# Substitutions in a minibinder against a BPL/LPL catalytic domain

The target was a BPL/LPL catalytic domain-containing protein from Bacillota.

Target sequence: MQIQPLPYDAIALERFRREGPFIWLWEPERTEAVLGAGTPETDVDLARCAADGVPVYRRRGGGGAVVLAPGCLVITAAYEASRRRFPTQWIGPIAEAVARALRGLGLRDAQVRGMGDVALGDRKVLGSSLYANREVALYQGSLLVDPDLSLLARYLPHPSREPDYRRGRSHAEFLTSLVREGYRGDREALRAALVAELRRV

Starting binder: MDDELERELEKWYEKLEELLEKLQKGEIDPDEAYEEFNRLAWDFVEFAYDNGFDDEERIEKFFEKFLEEFDRLEDEERRRRQ

None of these binders was made or assayed; all structures and binding effects were predicted.

## 1. p.Tyr34Phe

Carrying p.Tyr34Phe, the binder was predicted to bind about as before. Either ring, on binder helix 2, lay against target Asn133 and Arg134, suggesting that the hydroxyl added little. The parent sequence was kept.

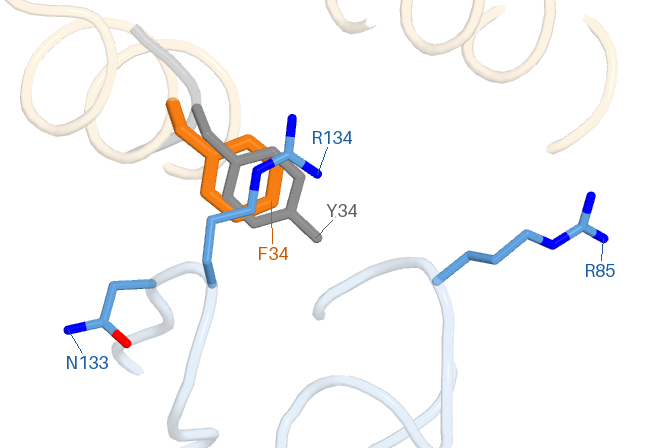
p.Tyr34Phe with target Arg85, Asn133 and Arg134; in close-ups, old side chains are gray, new ones orange and target residues blue. These views use one predicted model apiece and draw its polar contacts as dashes; a bond that most other predictions lack is treated as absent in the text.

## 2. p.Glu60Asp

According to the structural model, p.Glu60Asp left binding essentially unaffected. The shorter acid on helix 3 still touched target Phe86 and added a hydrogen bond to Gln89, with no evident benefit. It was not adopted.

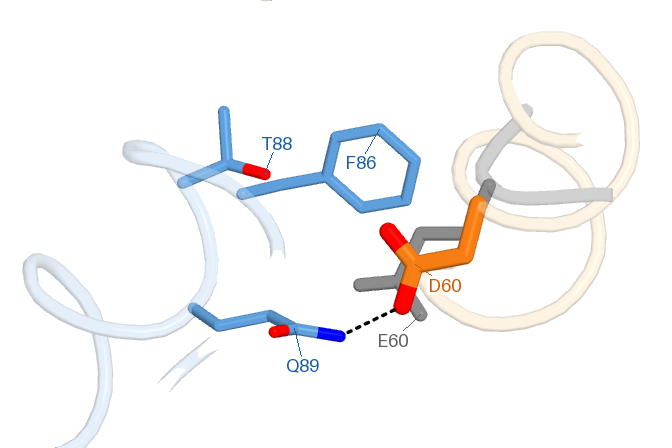
p.Glu60Asp with target Phe86, Thr88 and Gln89.

## 3. p.Asp43Trp + p.Glu46Asp + p.Glu60Tyr

The p.Asp43Trp + p.Glu46Asp + p.Glu60Tyr variant was predicted to bind far less strongly and was dropped. In the parent sequence, Asp43 grazed target Arg161, Glu46 formed a salt bridge with it, and Glu60 touched target Phe86. The candidate could not be placed reliably on the target, so the cause remained unresolved.

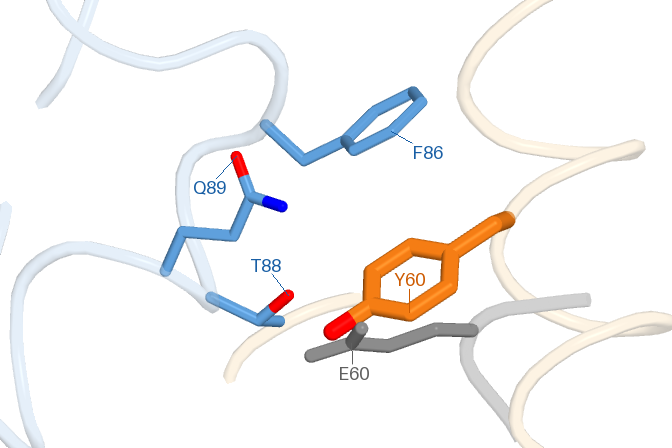
p.Glu60Tyr with target Phe86, Thr88 and Gln89.

## 4. p.Trp42Tyr

With p.Trp42Tyr, the binder was expected to bind more readily, and this became the parent sequence. Trp42, on helix 2, had nestled among target Gly62, Gly63, Ile91, Met115, Ser129 and Leu130. Tyrosine gave up Gly63 and Ser129 in this model but hydrogen-bonded to the backbone of target Ser128. The pocket apparently suited a smaller ring with a polar tip.

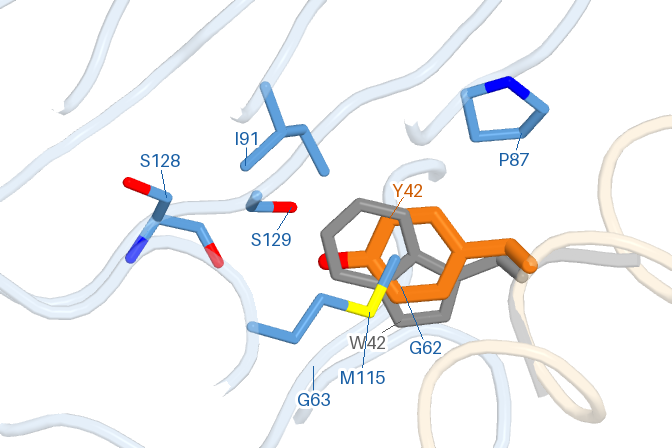
p.Trp42Tyr with target Gly62, Gly63, Ile91, Met115, Ser128 and Ser129.

## 5. p.Tyr49Leu + p.Asn51Arg + p.Arg58Leu

In the model, p.Tyr49Leu + p.Asn51Arg + p.Arg58Leu decreased binding, so the parent sequence stood. Tyr49 on helix 2 had covered target Gly114 and Met115; leucine reached only Met115. Arg51 merely brushed target Asp164, and position 58 made no lasting contact either way. No single substitution could be blamed.

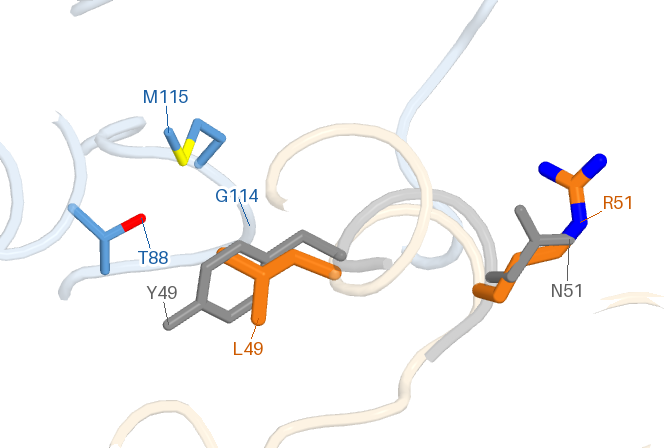
p.Tyr49Leu and p.Asn51Arg with target Thr88, Gly114 and Met115.

## 6. p.Arg39Leu + p.Ala41Gly + p.Ile59His

The p.Arg39Leu + p.Ala41Gly + p.Ile59His variant was predicted to bind more strongly, and all three were carried forward. Arg39 on helix 2 had lacked a stable partner, whereas leucine settled against target Ala37 and Gly61, small loop residues suited to a nonpolar neighbor. Positions 41 and 59 stayed out of steady contact. Binder Asp31 replaced Asp71 in pairing with target Arg134, and binder Asn38 traded a backbone hydrogen bond with target Ala132 for packing. Leu39 was a plausible contributor but was not isolated.

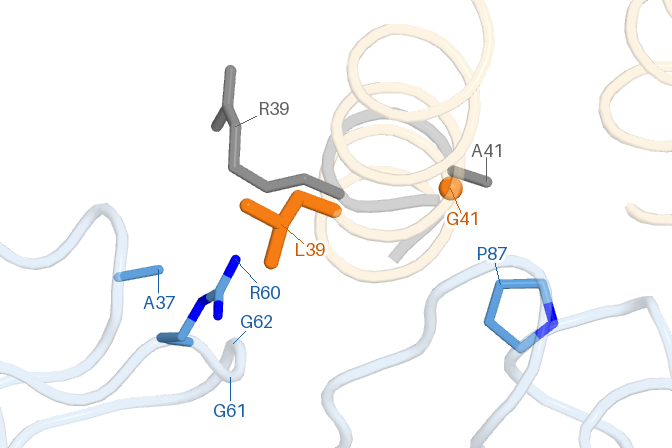
p.Arg39Leu and p.Ala41Gly with target Ala37, Arg60, Gly61 and Gly62.

## 7. p.Glu46Tyr

Given p.Glu46Tyr, the binder was predicted to bind far less readily, and the candidate was discarded. Glu46 on helix 2 had touched target Met115 and formed a salt bridge with Arg161. Tyrosine lay against both but lacked the charge, suggesting that packing could not replace the ion pair.

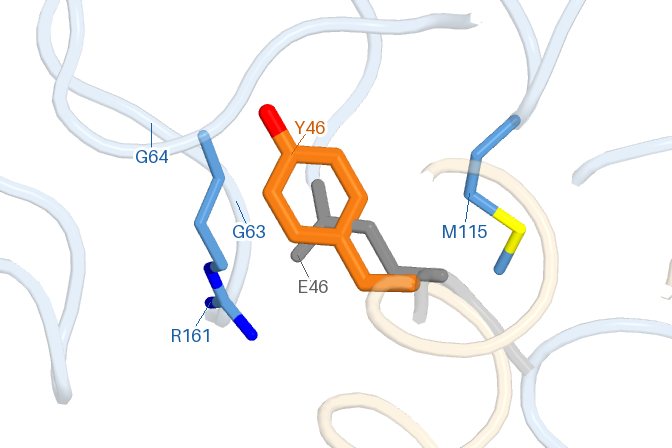
p.Glu46Tyr with target Gly63, Gly64, Met115 and Arg161.

## 8. p.Asn38Ala + p.Tyr49Leu + p.Arg58Leu

According to the model, p.Asn38Ala + p.Tyr49Leu + p.Arg58Leu increased binding, giving a new parent sequence. Asn38 on helix 2 had rested on target Ala132; alanine also reached Pro87, as did binder Tyr34 and Phe37. Binder Phe63 shifted from target Pro87 to Thr88. Leu49 again lost target Gly114, and Leu58 remained uninvolved.

Both leucines had appeared in candidate 5, which pointed toward Ala38, perhaps through closer seating of the helix. However, that candidate also had Arg51 and a different parent sequence, leaving the credit uncertain.

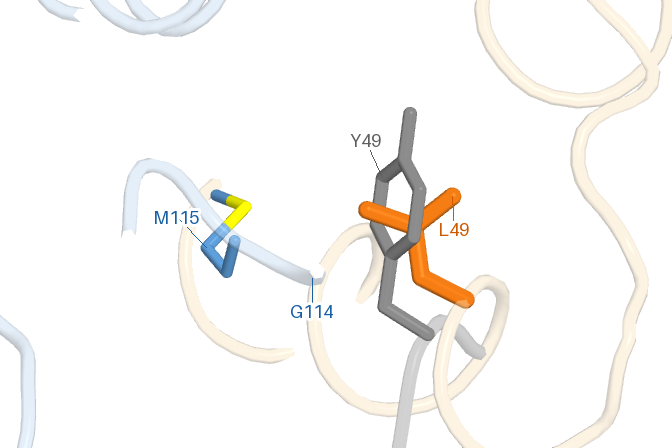
p.Tyr49Leu with target Gly114 and Met115.

## 9. p.Asp31Glu + p.Phe63Ala + p.Asp71Glu

The p.Asp31Glu + p.Phe63Ala + p.Asp71Glu variant was computed to bind less strongly and was set aside. Lengthening Asp31 exchanged its salt bridge to target Arg134 for glancing contacts with Tyr131 and Asn133. Phe63 on helix 3 had spanned target Phe86 and Thr88; alanine kept only Phe86. Either loss could have mattered, while Glu71 preserved the bridge to target Arg85.

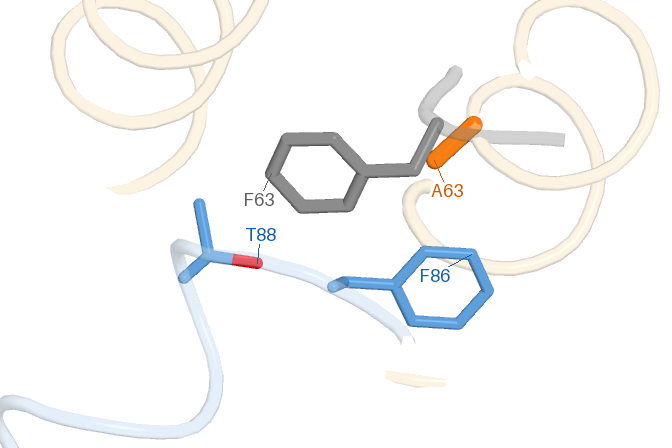
p.Phe63Ala with target Phe86 and Thr88.

## 10. p.Glu46Gln + p.Ala48Tyr + p.Asp71Glu

With p.Glu46Gln + p.Ala48Tyr + p.Asp71Glu, the binder was expected to bind less readily, and the parent sequence stayed. Neutral Gln46 touched target Met115 but lost the bridge to Arg161, consistent with candidate 7. Position 48 still had no steady partner, and Glu71 still paired with target Arg85. Target Arg134 also lost binder Asp31 and lay near the like-charged binder Arg78, another possible cost.

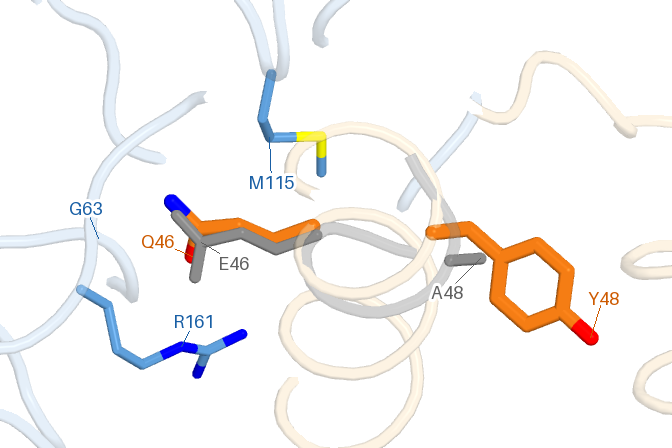
p.Glu46Gln and p.Ala48Tyr with target Gly63, Met115 and Arg161.

## 11. p.Asp43Glu

The model indicated that p.Asp43Glu left binding about the same, and it was not retained. Asp43 on helix 2 had skimmed target Arg161; glutamate skimmed Gly38 as well but formed no salt bridge, as fitted a peripheral position.

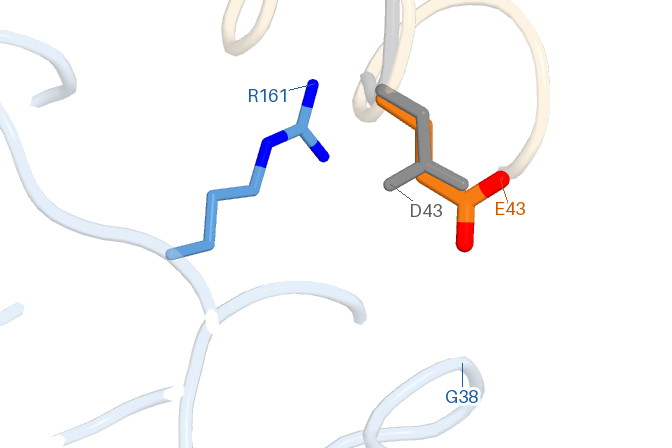
p.Asp43Glu with target Gly38 and Arg161.

## 12. p.Pro30Ile + p.Val45Ala + p.Asp71Glu

The p.Pro30Ile + p.Val45Ala + p.Asp71Glu variant was expected to bind less strongly and went no further. Ile30 leaned on target Arg134, which proline had hardly reached. Val45 on helix 2 had spanned target Thr88 and Met115, but alanine kept only Met115. Position 71 lost its bridge to target Arg85, and binder Glu60 and Glu64 left target Phe86. These losses may have outweighed the added packing.

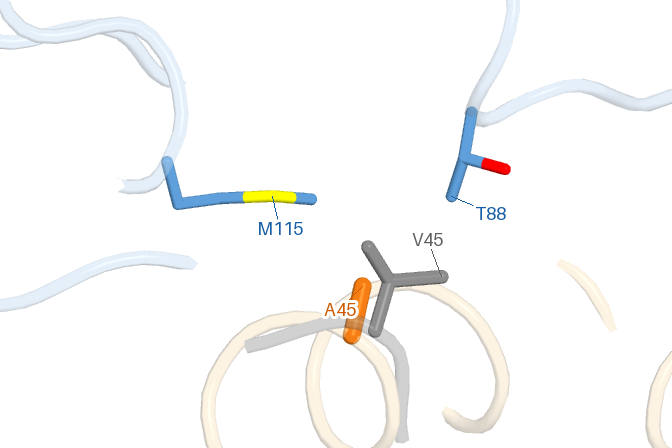
p.Val45Ala with target Thr88 and Met115.

## 13. p.Glu56Arg + p.Phe63Ala + p.Leu67Phe

Bearing p.Glu56Arg + p.Phe63Ala + p.Leu67Phe, the binder was predicted to bind less readily, so the parent sequence remained. Position 56 made no stable contact either way, and Ala63 again lost target Thr88. Phe67 met target Arg85 and Phe86 just as leucine had, while binder Asp71 lost its bridge to Arg85. A ring one turn along helix 3 apparently did not compensate for removing Phe63.

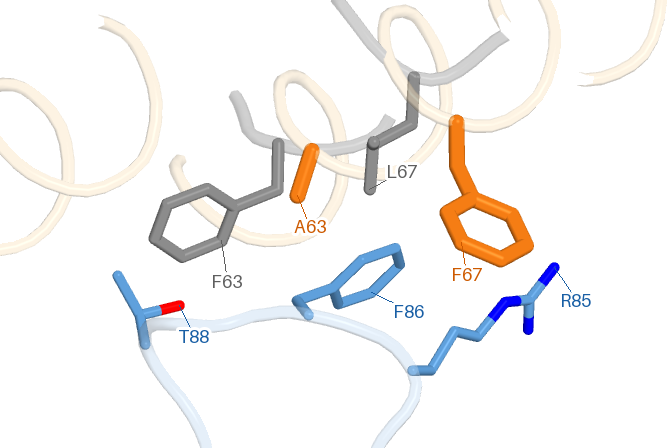
p.Leu67Phe and p.Phe63Ala with target Arg85, Phe86 and Thr88.

## 14. p.Tyr34Ala + p.Ala38Ile + p.Glu60Arg

According to the model, p.Tyr34Ala + p.Ala38Ile + p.Glu60Arg sharply decreased binding, and the candidate was rejected. Tyr34 had contacted target Pro87, Asn133 and Arg134; Ala38, target Pro87 and Ala132; and Glu60, target Phe86. No trustworthy bound arrangement emerged, so ring loss at 34, crowding at 38 and charge reversal at 60 remained only possible explanations.

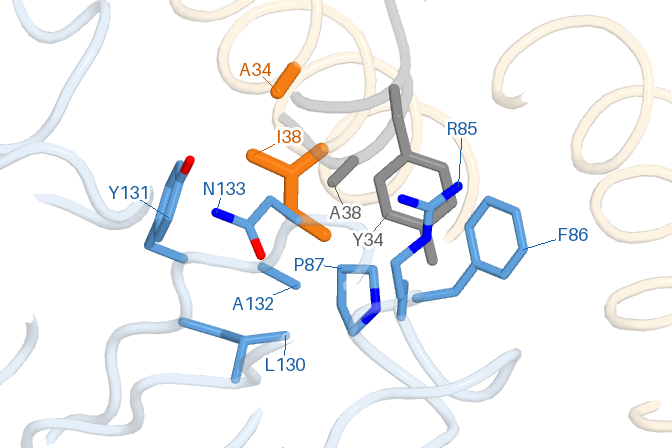
p.Ala38Ile and p.Tyr34Ala with target Phe86, Pro87, Ala132, Asn133 and Leu130.

## 15. p.Leu39Met + p.Phe63Met + p.Glu64Asp

The p.Leu39Met + p.Phe63Met + p.Glu64Asp variant was predicted to bind far less strongly and was not kept. Met39 preserved the contact with target Ala37, but Met63 lost target Thr88. Asp64 retained the bridge to target Arg85 without glutamate's packing against Arg85 and Phe86. Binder Asp31, Phe37 and Ala38 also lost contacts. Thinner packing was a plausible cause, though it did not clearly explain so large a drop.

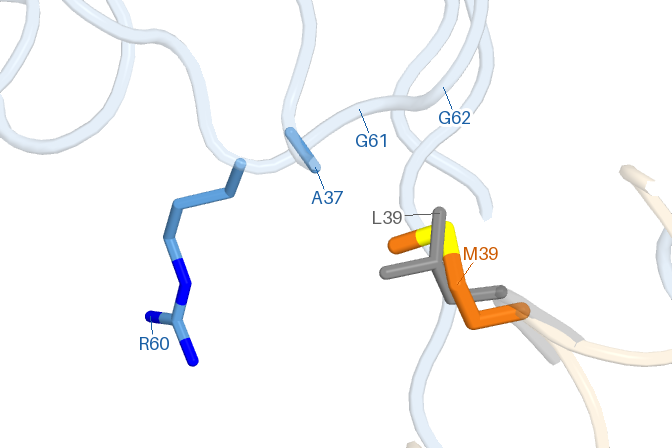
p.Leu39Met with target Ala37, Arg60, Gly61 and Gly62.

## What the predictions favored

Candidate 8 was the best overall, with a confidently modelled interface and far stronger predicted binding than the start. It carried p.Asn38Ala + p.Arg39Leu + p.Ala41Gly + p.Trp42Tyr + p.Tyr49Leu + p.Arg58Leu + p.Ile59His.

Final binder: MDDELERELEKWYEKLEELLEKLQKGEIDPDEAYEEFALLGYDFVEFALDNGFDDEELHEKFFEKFLEEFDRLEDEERRRRQ

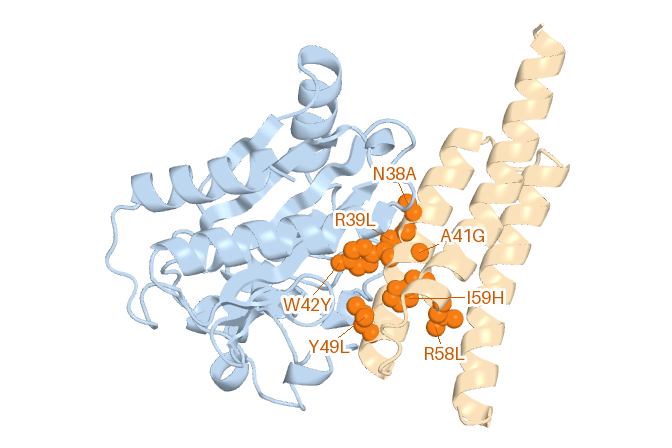
The final complex, with the target pale blue, the binder pale orange and side chains that differ from the start as orange spheres.

On binder helix 2, single substitutions gave the clearest preferences: tyrosine at 42, reaching the target Ser128 backbone, and glutamate at 46, paired with target Arg161. Either tyrosine or phenylalanine served at 34. Grouped substitutions more tentatively favored alanine at 38 against target Pro87 and Ala132, leucine at 39 against Ala37, and valine at 45 across Thr88 and Met115.

On binder helix 3, the favored design covered the target's Arg85–Thr88 stretch with Phe63, Glu64 and Leu67. Binder acids also met the target's other arginines: Glu35 paired with Arg60, and Asp31 and Glu74 with Arg134, while Glu64 and Asp71 shared Arg85. Glu35 and Glu74 were never varied.

The predictions argued against removing the charge at binder position 46 and, less directly, against losing the rings at 34 or 63, enlarging 38 or shrinking 45. Exchanging one acid for the other at 43 or 60 brought no predicted gain.